Changing an antibody Fv against a Massilia head-tail adaptor protein

The target, a head-tail adaptor protein from Massilia: MMNDRITLQRREAGEDRIGQPTQTWVDLAAVWAHVKFQTGAEAIRANAETSVVKASIRIRARQDVDAGMRAKFKTWLFEIKAPPLPDDRDPRFMFLVCEAVK

The starting Fv: VH: EVQLVESGGGLVQPGGSLRLSCAASGFTVSDYYINWVRQAPGKGLEWVGFILAEKNRYTTEYSTSVKGRFTISRDNSKNTLYLQMNSLRAEDTAVYYCARAISVFVAGFWGQGTLVTVSS VL: DIQMTQSPSSLSASVGDRVTITCRASSSRVETHWYQQKPGKAPKLLIYDVSSLESGVPSRFSGSGSGTDYTLTISSLQPEDFATYYCQQDGYDYSTFGQGTKLEIK

This is the structural model for those sequences.
């Protein structure tokens, strides 16, 4: 069930007042999603760093989202760590593999 | 430059068959989601079906109005999609568009369309 | 099928006017998209996912809405905005378009 609202963000190149390159985050879209945080048990079984909050975010399949983009959810800001993975059981959806940024 | 060009439209009898082509240039068709959308003369838009990318195992879906009669297929060597239309009916008369999607149903780039007329 | 009810069905306005077209969806968990179509041409995507502006679309176009009620707004109508506008509801299994709104310039 997709009951969560997230905002997808991408980087956009620009220049500051003196012409130096900058990068800013711009909103791509706000979409319905299912946000699933990695549990402590899952982290231990994977022998993963437990200080990093990880999540899997399921959204409708789309082709303008890739690794290095971000997803905002409530107070969390997630970095998308890998190319999105199609949902094998329903390829109209895909998973974003995410880690929280602080 | 991204382009989609539909072809193969024409006059066909009820109960007949017709195959439309959607030739893509400027991108690899197997990497993108493609929708077929039609518009009866003087009427609004109607979604017909989609084919997803290779990563999505080329999954297809169809509207209830055409399911079982229409089939989307591909020829990757020609960078072309096809819409095979069987058991055609008068209500299938429309301009047929192929469109590259941003999201499964959201059509960001459209071809020019090809007219299919189903009449005796 | 899911129904999209567009209003008005047609509208006349002057250059410089603010124009609002509305769309009511039969379901509250949808993404709504907006297209422009000029006579003899293919539709052009304007707004996707309720409020996201497609690249190359002038900023005078905006979308909003929640639940079942969605709007397309043109903040200052230009002569080139004379067209028919369609909303589209994006559901799980299929997609449905509204019946269209023809915008005529006085």
């Amino acid at each position: 069930m997709m009951n969560d609202r997230i905002t997808l963000q991408r980087r956009e190149a620009g220049e500051d007042r003196i012409g130096q390159p900058t990068q800013t985050w711009v909103d791509l879209a706000a979409v319905w999603a299912h946000v699933k945080f990695q549990t402590g048990a899952e982290a231990i079984r994977a022998n993963a760093e437990t200080s990093v909050v990880k999540a899997s975010i399921r959204i409708r399949a789309r082709q303008d989202v890739d690794a290095g983009m971000r997803a905002k959810f409530k107070t969390w800001l997630f970095e998308i760590k890998a190319p999105p993975l199609p949902d094998d059981r329903d390829p109209r959806f895909m998973f974003l593999v995410c880690e929280a940024v602080k | 430059e991204v382009q989609l060009v539909e072809s193969g439209g024409g006059l066909v009898q009820p109960g007949g068959s017709l195959r439309l082509s959607c030739a893509a240039s400027g991108f690899t068709v197997s990497d993108y989601y493609i929708n077929w959308v039609r518009q009866a003369p003087g009427k609004g838009l109607e979604w017909v079906g989609f084919i997803l990318a290779e990563k999505n195992r080329y999954t297809t879906e169809y509207s209830t109005s055409v399911k079982g009669r229409f089939t989307i297929s591909r020829d990757n060597s020609k960078n072309t999609l096809y819409l095979q239309m069987n058991s055609l009916r008068a209500e299938d008369t429309a301009v047929y568009y192929c469109a590259r999607a941003i999201s499964v149903f959201v059509a960001g780039f459209w071809g020019q369309g090809t007219l299919v007329t189903v009449s005796s | 099928d899911i129904q999209m009810t567009q209003s008005p069905s047609s509208l006349s306005a002057s250059v410089g006017d603010r124009v609002t077209i509305t769309c009511r969806a039969s379901s509250s968990r949808v993404e709504t998209h907006w297209y422009q179509q000029k006579p003899g041409k293919a539709p052009k995507l304007l707004i996707y996912d309720v409020s996201s502006l497609e690249s190359g679309v002038p900023s005078r176009f905006s979308g909003s809405g929640s639940g079942t009620d969605y709007t397309l707004t043109i903040s200052s109508l230009q002569p080139e905005d004379f067209a028919t506008y369609y909303c589209q509801q994006d559901g799980y299994d299929y997609s449905t378009f509204g019946q269209g709104t023809k915008l005529e310039i006085k």

The site had two parts. The light chain covered target strands carrying Asn3, Arg5 and Leu28 through Trp32, while the heavy chain and light-chain CDR3 met the target's Arg60 to Gln63 stretch and its Pro91 to Phe93 stretch. Numbering runs sequentially along each chain. All structures and binding effects here were computed, not measured.

1. When heavy-chain tyrosine 33 to phenylalanine, light-chain arginine 29 to lysine and light-chain tyrosine 94 to glycine were introduced, predicted binding improved. The phenylalanine kept target Ala61 and Gln63 but left Arg62. The lysine kept the hydrogen bond to target Asn3 and the packing on Trp32, adding packing on Asn3. Light-chain position 94 had no stable contact either way. No single change could take the credit, and this mutant became the working design.

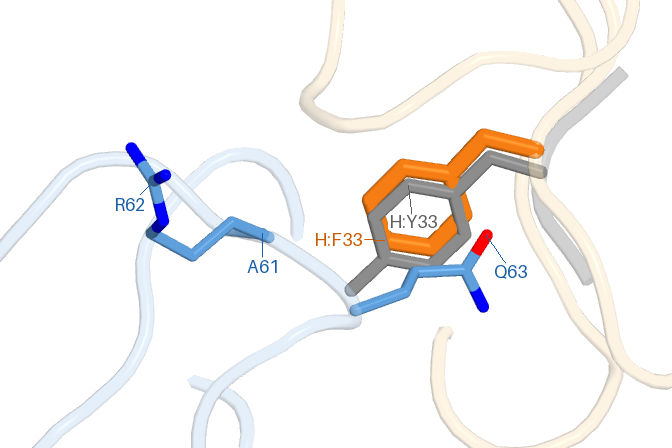
Heavy-chain tyrosine 33 (gray) to phenylalanine (orange), with target Ala61, Arg62 and Gln63 (blue). These views use one predicted model apiece and draw its polar contacts as dashes; the description keeps to bonds found in a majority of the models.

2. According to the model, light-chain serine 28 to glycine, lysine 29 to arginine and aspartate 90 to glycine decreased binding. The arginine lay against target Trp32 without bonding to Asn3, and light-chain Asp93 lost its salt bridge to target Arg92. Two new glycines may also have loosened the loops. The mutant was dropped.

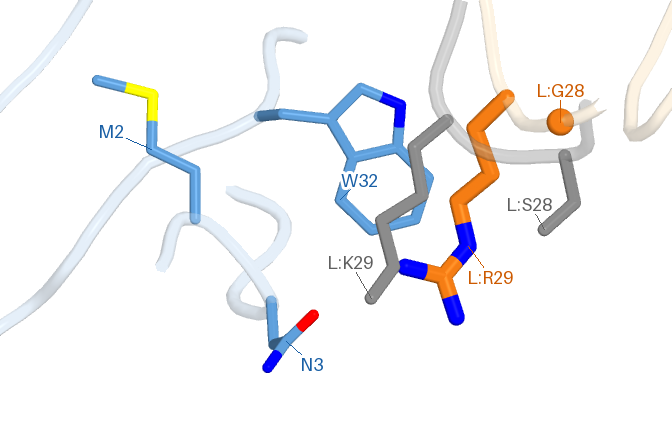
Light-chain lysine 29 to arginine and serine 28 to glycine, with target Met2, Asn3 and Trp32.

3. Light-chain valine 30 to alanine likely left complex formation unaffected in the model. Both residues only grazed target Trp32, suggesting that this side chain contributed little. Valine stayed.

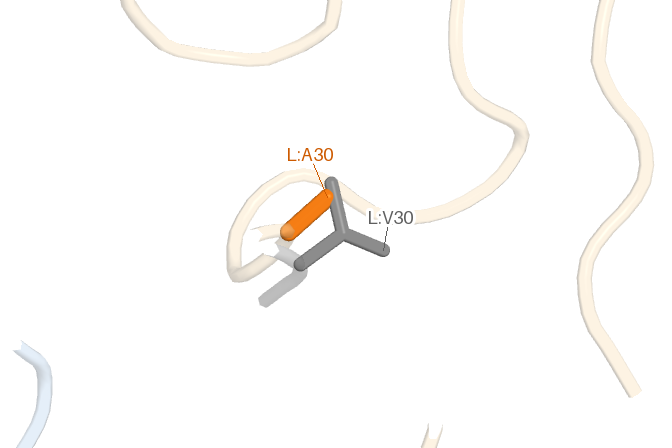
Light-chain valine 30 to alanine, with no target residue near enough to draw.

4. Light-chain glutamate 31 to lysine versus the working design: predicted to be far weaker. The glutamate had paired with target Arg5 and hydrogen-bonded to the Trp32 backbone. The mutant could not be placed reliably, plausibly because a positive charge now faced Arg5, and it was discarded.

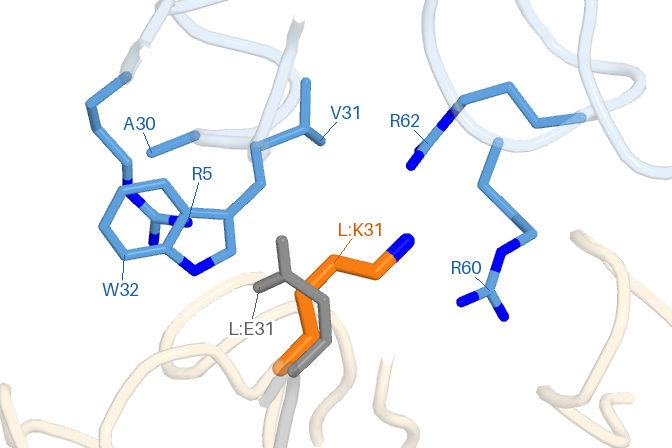
Light-chain glutamate 31 to lysine, with target Arg5, Trp32, Arg60 and Arg62.

5. For the modelled complex, heavy-chain leucine 52 to methionine with light-chain serine 52 to arginine and tyrosine 92 to phenylalanine was affinity-reducing. Removing the tyrosine hydroxyl cost side-chain hydrogen bonds to target Asp90 and Arg92, and the new arginine sat near target Arg10, a possible repulsion. The light-chain Asp93 salt bridge also went. Nothing was kept.

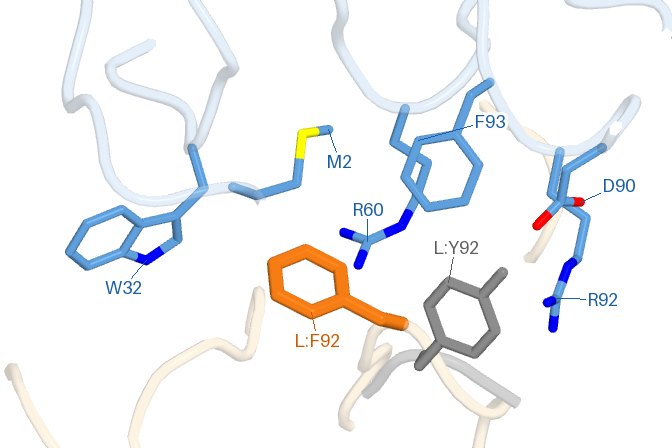
Light-chain tyrosine 92 to phenylalanine, with target Met2, Asp90, Arg92 and Phe93.

6. What heavy-chain phenylalanine 33 to tyrosine and leucine 52 to isoleucine produced, together with light-chain aspartate 93 to asparagine, was much weaker predicted binding. Neutral asparagine could not keep the salt bridge to target Arg92. The tyrosine traded target Gln63 for Pro91, and heavy-chain Val104 lost its packing on target Arg60 and Ala61. The working design stood.

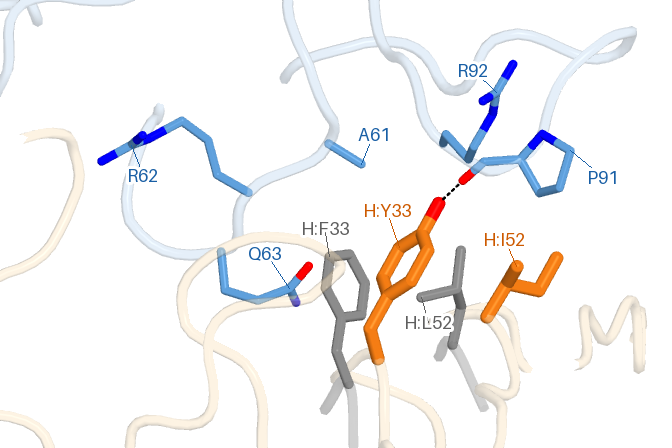
Heavy-chain phenylalanine 33 to tyrosine and leucine 52 to isoleucine, with target Ala61, Gln63, Pro91 and Arg92.

7. When heavy-chain alanine 53 to leucine, heavy-chain threonine 59 to glutamate and light-chain tyrosine 92 to histidine went in, predicted binding declined sharply. The histidine retained only a backbone hydrogen bond to target Arg92. Bonds from heavy-chain Ile102 to target Gln63 and from light-chain Lys29 to target Asn3 vanished too, suggesting a wider shift. The mutant was set aside.

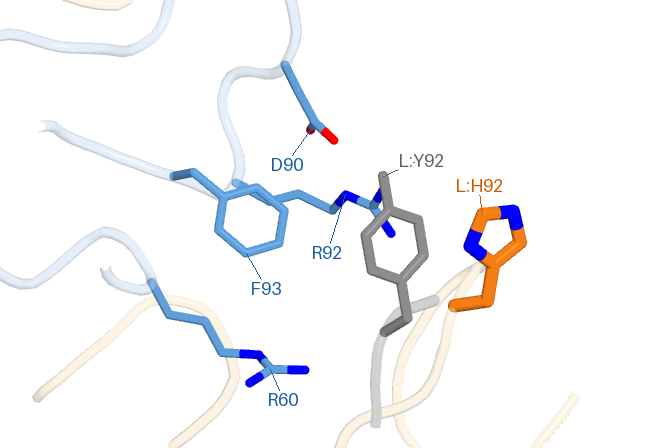
Light-chain tyrosine 92 to histidine, with target Arg60, Asp90, Arg92 and Phe93.

8. According to the model, light-chain serine 28 to isoleucine, valine 30 to isoleucine and glycine 91 to serine left binding about the same. Light-chain position 30 gained a backbone hydrogen bond to target Trp32 while position 91 lost one to target Arg60, perhaps an even trade. The light-chain Asp93 salt bridge disappeared, here without net cost. None of this was carried forward.

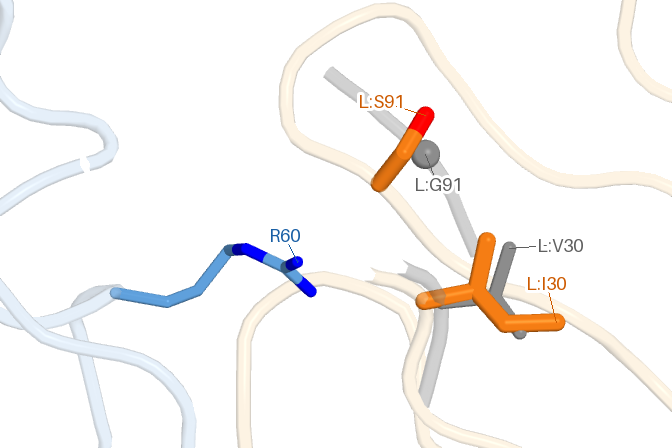
Light-chain valine 30 to isoleucine and glycine 91 to serine, with target Arg60.

9. Light-chain glutamate 31 to tyrosine was predicted to leave complex formation essentially unaffected. The salt bridge to target Arg5 was gone, but the ring rested on Val31, Trp32 and Arg60, and the bond to the Trp32 backbone survived. Packing apparently compensated for charge pairing, without the repulsion expected of lysine. Glutamate stayed.

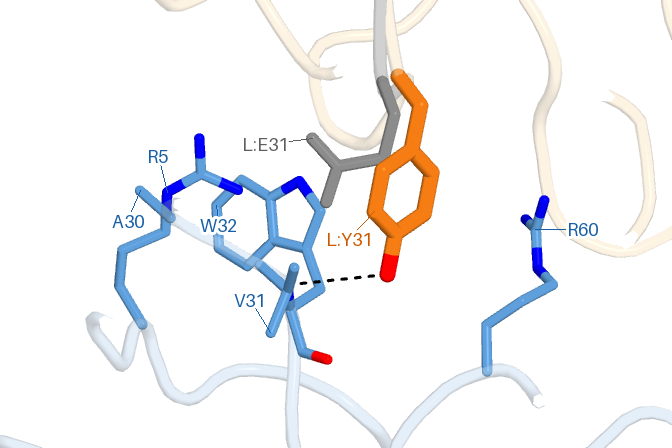
Light-chain glutamate 31 to tyrosine, with target Arg5, Val31, Trp32 and Arg60.

10. Heavy-chain phenylalanine 33 to aspartate plus light-chain lysine 29 to histidine and tyrosine 92 to glutamate, versus the working design: far weaker by prediction. No trustworthy complex emerged, so there were no new contacts to read. Replacing the ring on target Ala61 with a small acid was one possible cause, but it was not isolated. The mutant was dropped.

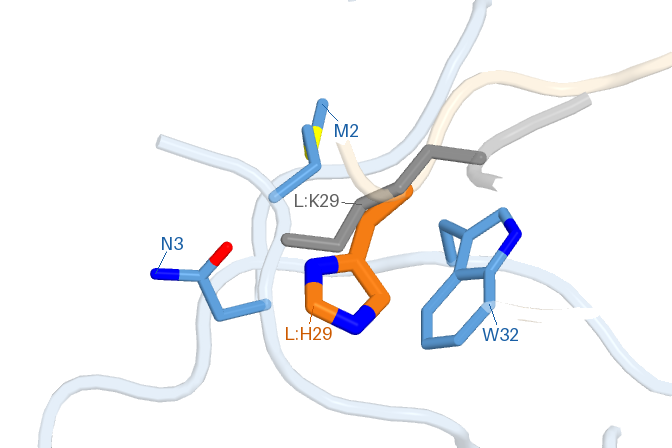
Light-chain lysine 29 to histidine, with target Met2, Asn3 and Trp32.

11. For the modelled complex, heavy-chain tyrosine 32 to valine with light-chain lysine 29 to glutamate and aspartate 90 to threonine was strongly affinity-reducing. The glutamate only brushed target Asn3 and Trp32, which the lysine had held. The other two positions had made little contact, leaving the lysine's loss as the main suspect. Nothing was kept.

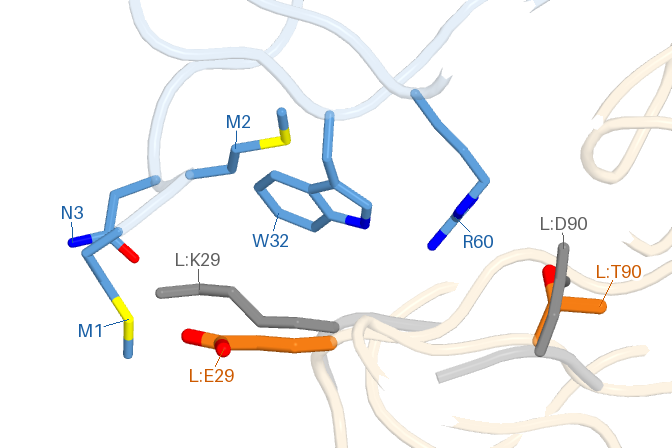
Light-chain lysine 29 to glutamate and aspartate 90 to threonine, with target Asn3, Trp32 and Arg60.

12. What heavy-chain phenylalanine 105 to tyrosine produced was tighter predicted binding. Both rings lay against target Arg60 from CDR3, and light-chain Asp49 gained packing on target Val31. The more polar ring may suit an arginine neighbour better, although no new hydrogen bond appeared. This became the working design.

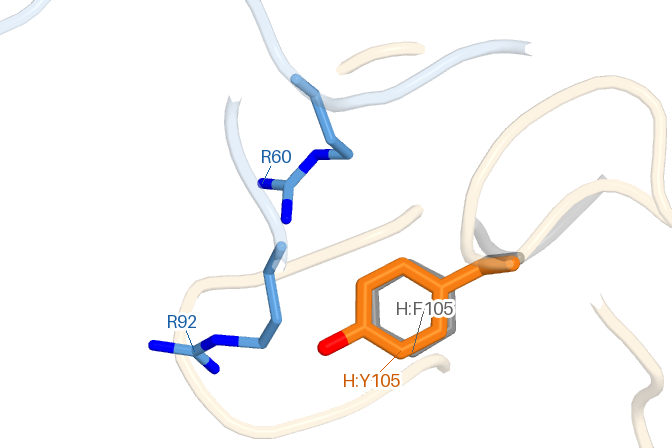
Heavy-chain phenylalanine 105 to tyrosine, with target Arg60 and Arg92.

13. When heavy-chain aspartate 31 to glutamate, light-chain valine 30 to isoleucine and light-chain serine 52 to tyrosine were introduced, predicted binding held steady. The glutamate kept the backbone hydrogen bond to target Gln63. The tyrosine exchanged a bond to target Leu28 for packing along Asp27 to Ala29, perhaps offsetting hydrogen bonds lost in heavy-chain CDR2. The working design stood.

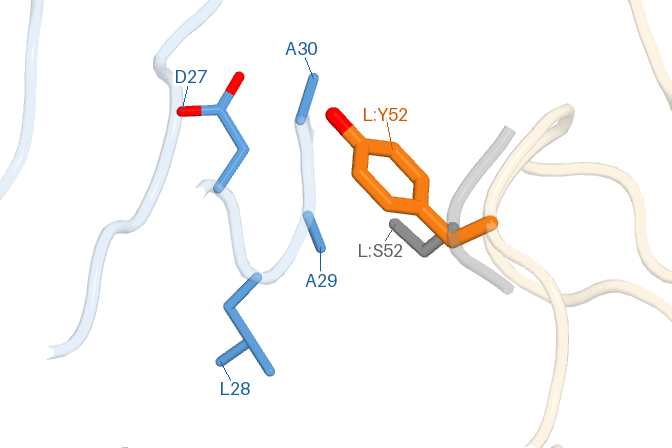
Light-chain serine 52 to tyrosine, with target Asp27 through Ala30.

14. According to the model, heavy-chain tyrosine 32 to histidine and tyrosine 105 to arginine, with light-chain tyrosine 92 to histidine, made little difference to binding. The arginine brought like charge near target Arg60 and Arg92. The light-chain histidine, however, settled against target Met2, Arg60 and Phe93, so opposing effects may have cancelled. The mutant was not adopted.

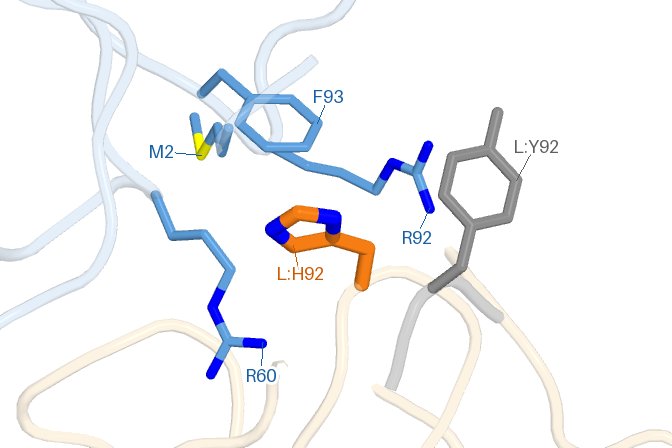
Light-chain tyrosine 92 to histidine, with target Met2, Arg60, Arg92 and Phe93.

15. Heavy-chain aspartate 31 to alanine and glycine 108 to arginine, with light-chain tyrosine 92 to glutamate, likely favored complex formation, going by the model. The alanine and glutamate kept their backbone bonds to target Gln63 and Arg92, respectively, and the arginine made no lasting contact. An acid may suit this basic patch, but light-chain Asp90 lost a salt bridge to target Arg60, and the contacts did not clearly explain the gain. All three changes entered the working design.

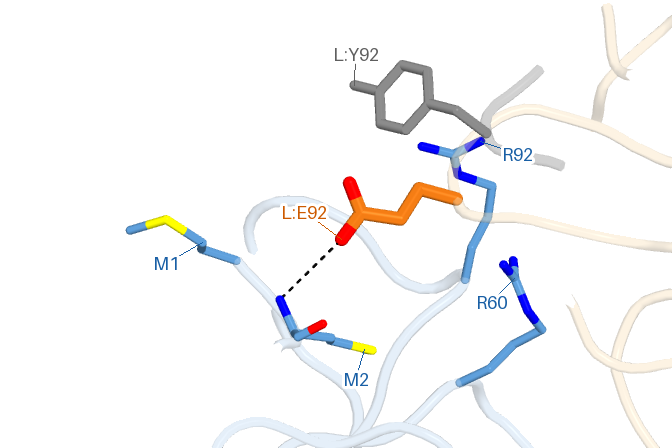
Light-chain tyrosine 92 to glutamate, with target Met1, Met2, Arg60 and Arg92.

16. Heavy-chain isoleucine 102 to leucine plus light-chain valine 30 to alanine and serine 52 to valine, versus the working design: predicted to be equivalent. The leucine preserved the backbone bond to target Gln63 and reached Asp64. The new valine, lacking a hydroxyl, gave up the bond to target Leu28 and leaned on Ala29 instead. These changes were not retained.

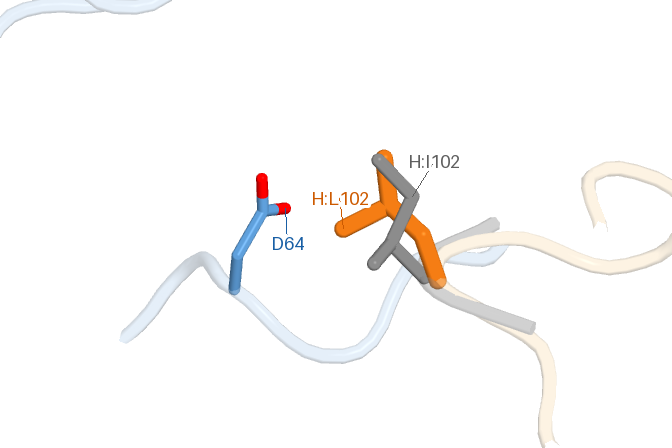
Heavy-chain isoleucine 102 to leucine, with target Asp64.

17. For the modelled complex, heavy-chain phenylalanine 33 to arginine with light-chain aspartate 49 to leucine and serine 52 to glycine was severely affinity-reducing. No dependable placement was found. Target Arg62 had touched the phenylalanine and paired with the aspartate, so removing its counter-charge while adding a nearby arginine was a plausible cause. The mutant was discarded.

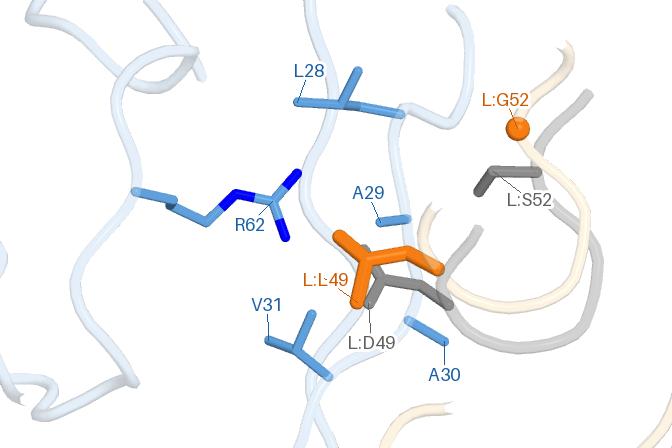
Light-chain aspartate 49 to leucine and serine 52 to glycine, with target Leu28, Ala29, Val31 and Arg62.

The best design overall was mutant 15, which also carried the changes from mutants 1 and 12: VH: EVQLVESGGGLVQPGGSLRLSCAASGFTVSAYFINWVRQAPGKGLEWVGFILAEKNRYTTEYSTSVKGRFTISRDNSKNTLYLQMNSLRAEDTAVYYCARAISVYVARFWGQGTLVTVSS VL: DIQMTQSPSSLSASVGDRVTITCRASSSKVETHWYQQKPGKAPKLLIYDVSSLESGVPSRFSGSGSGTDYTLTISSLQPEDFATYYCQQDGEDGSTFGQGTKLEIK

It was predicted to bind far better than the starting Fv, with a confidently modelled interface.

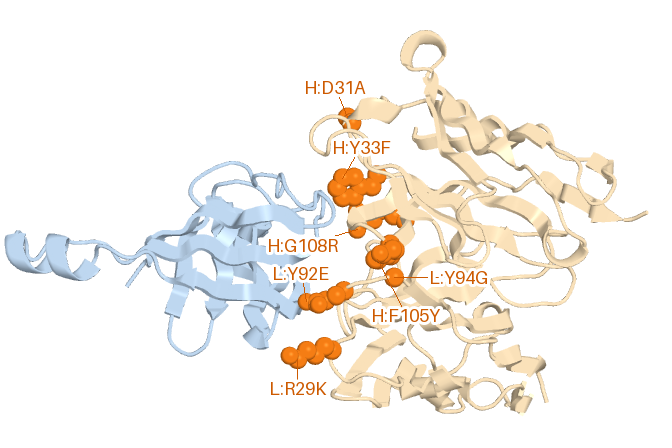
The final complex, with the target pale blue, the binder pale orange and side chains that differ from the start as orange spheres.

The predictions favored meeting this target's arginines with acids and uncharged rings. Light-chain Glu31 paired with target Arg5, light-chain Asp49 with target Arg62, and both light-chain Asp93 and heavy-chain Glu61 with target Arg92. Tyrosine served about equally at light-chain 31. Heavy-chain Phe33 covered target Ala61 to Gln63, and heavy-chain Tyr105, against target Arg60, was the only gain traced to a single change. The best designs also kept light-chain Lys29 on target Asn3 and Trp32, and hydrophobic heavy-chain Val104 on target Arg60, Ala61 and Arg92.

Heavy-chain 31 and 102 and light-chain 92 bonded through their backbones and could accept other side chains, though results at the last varied with the accompanying changes. Light-chain 30 was also tolerant. The predictions argued most directly against lysine at light-chain 31. With less certainty, because the changes came in groups, they also disfavored a charge at heavy-chain 33, an acid at light-chain 29, and removing the acids at light-chain 49 and 93.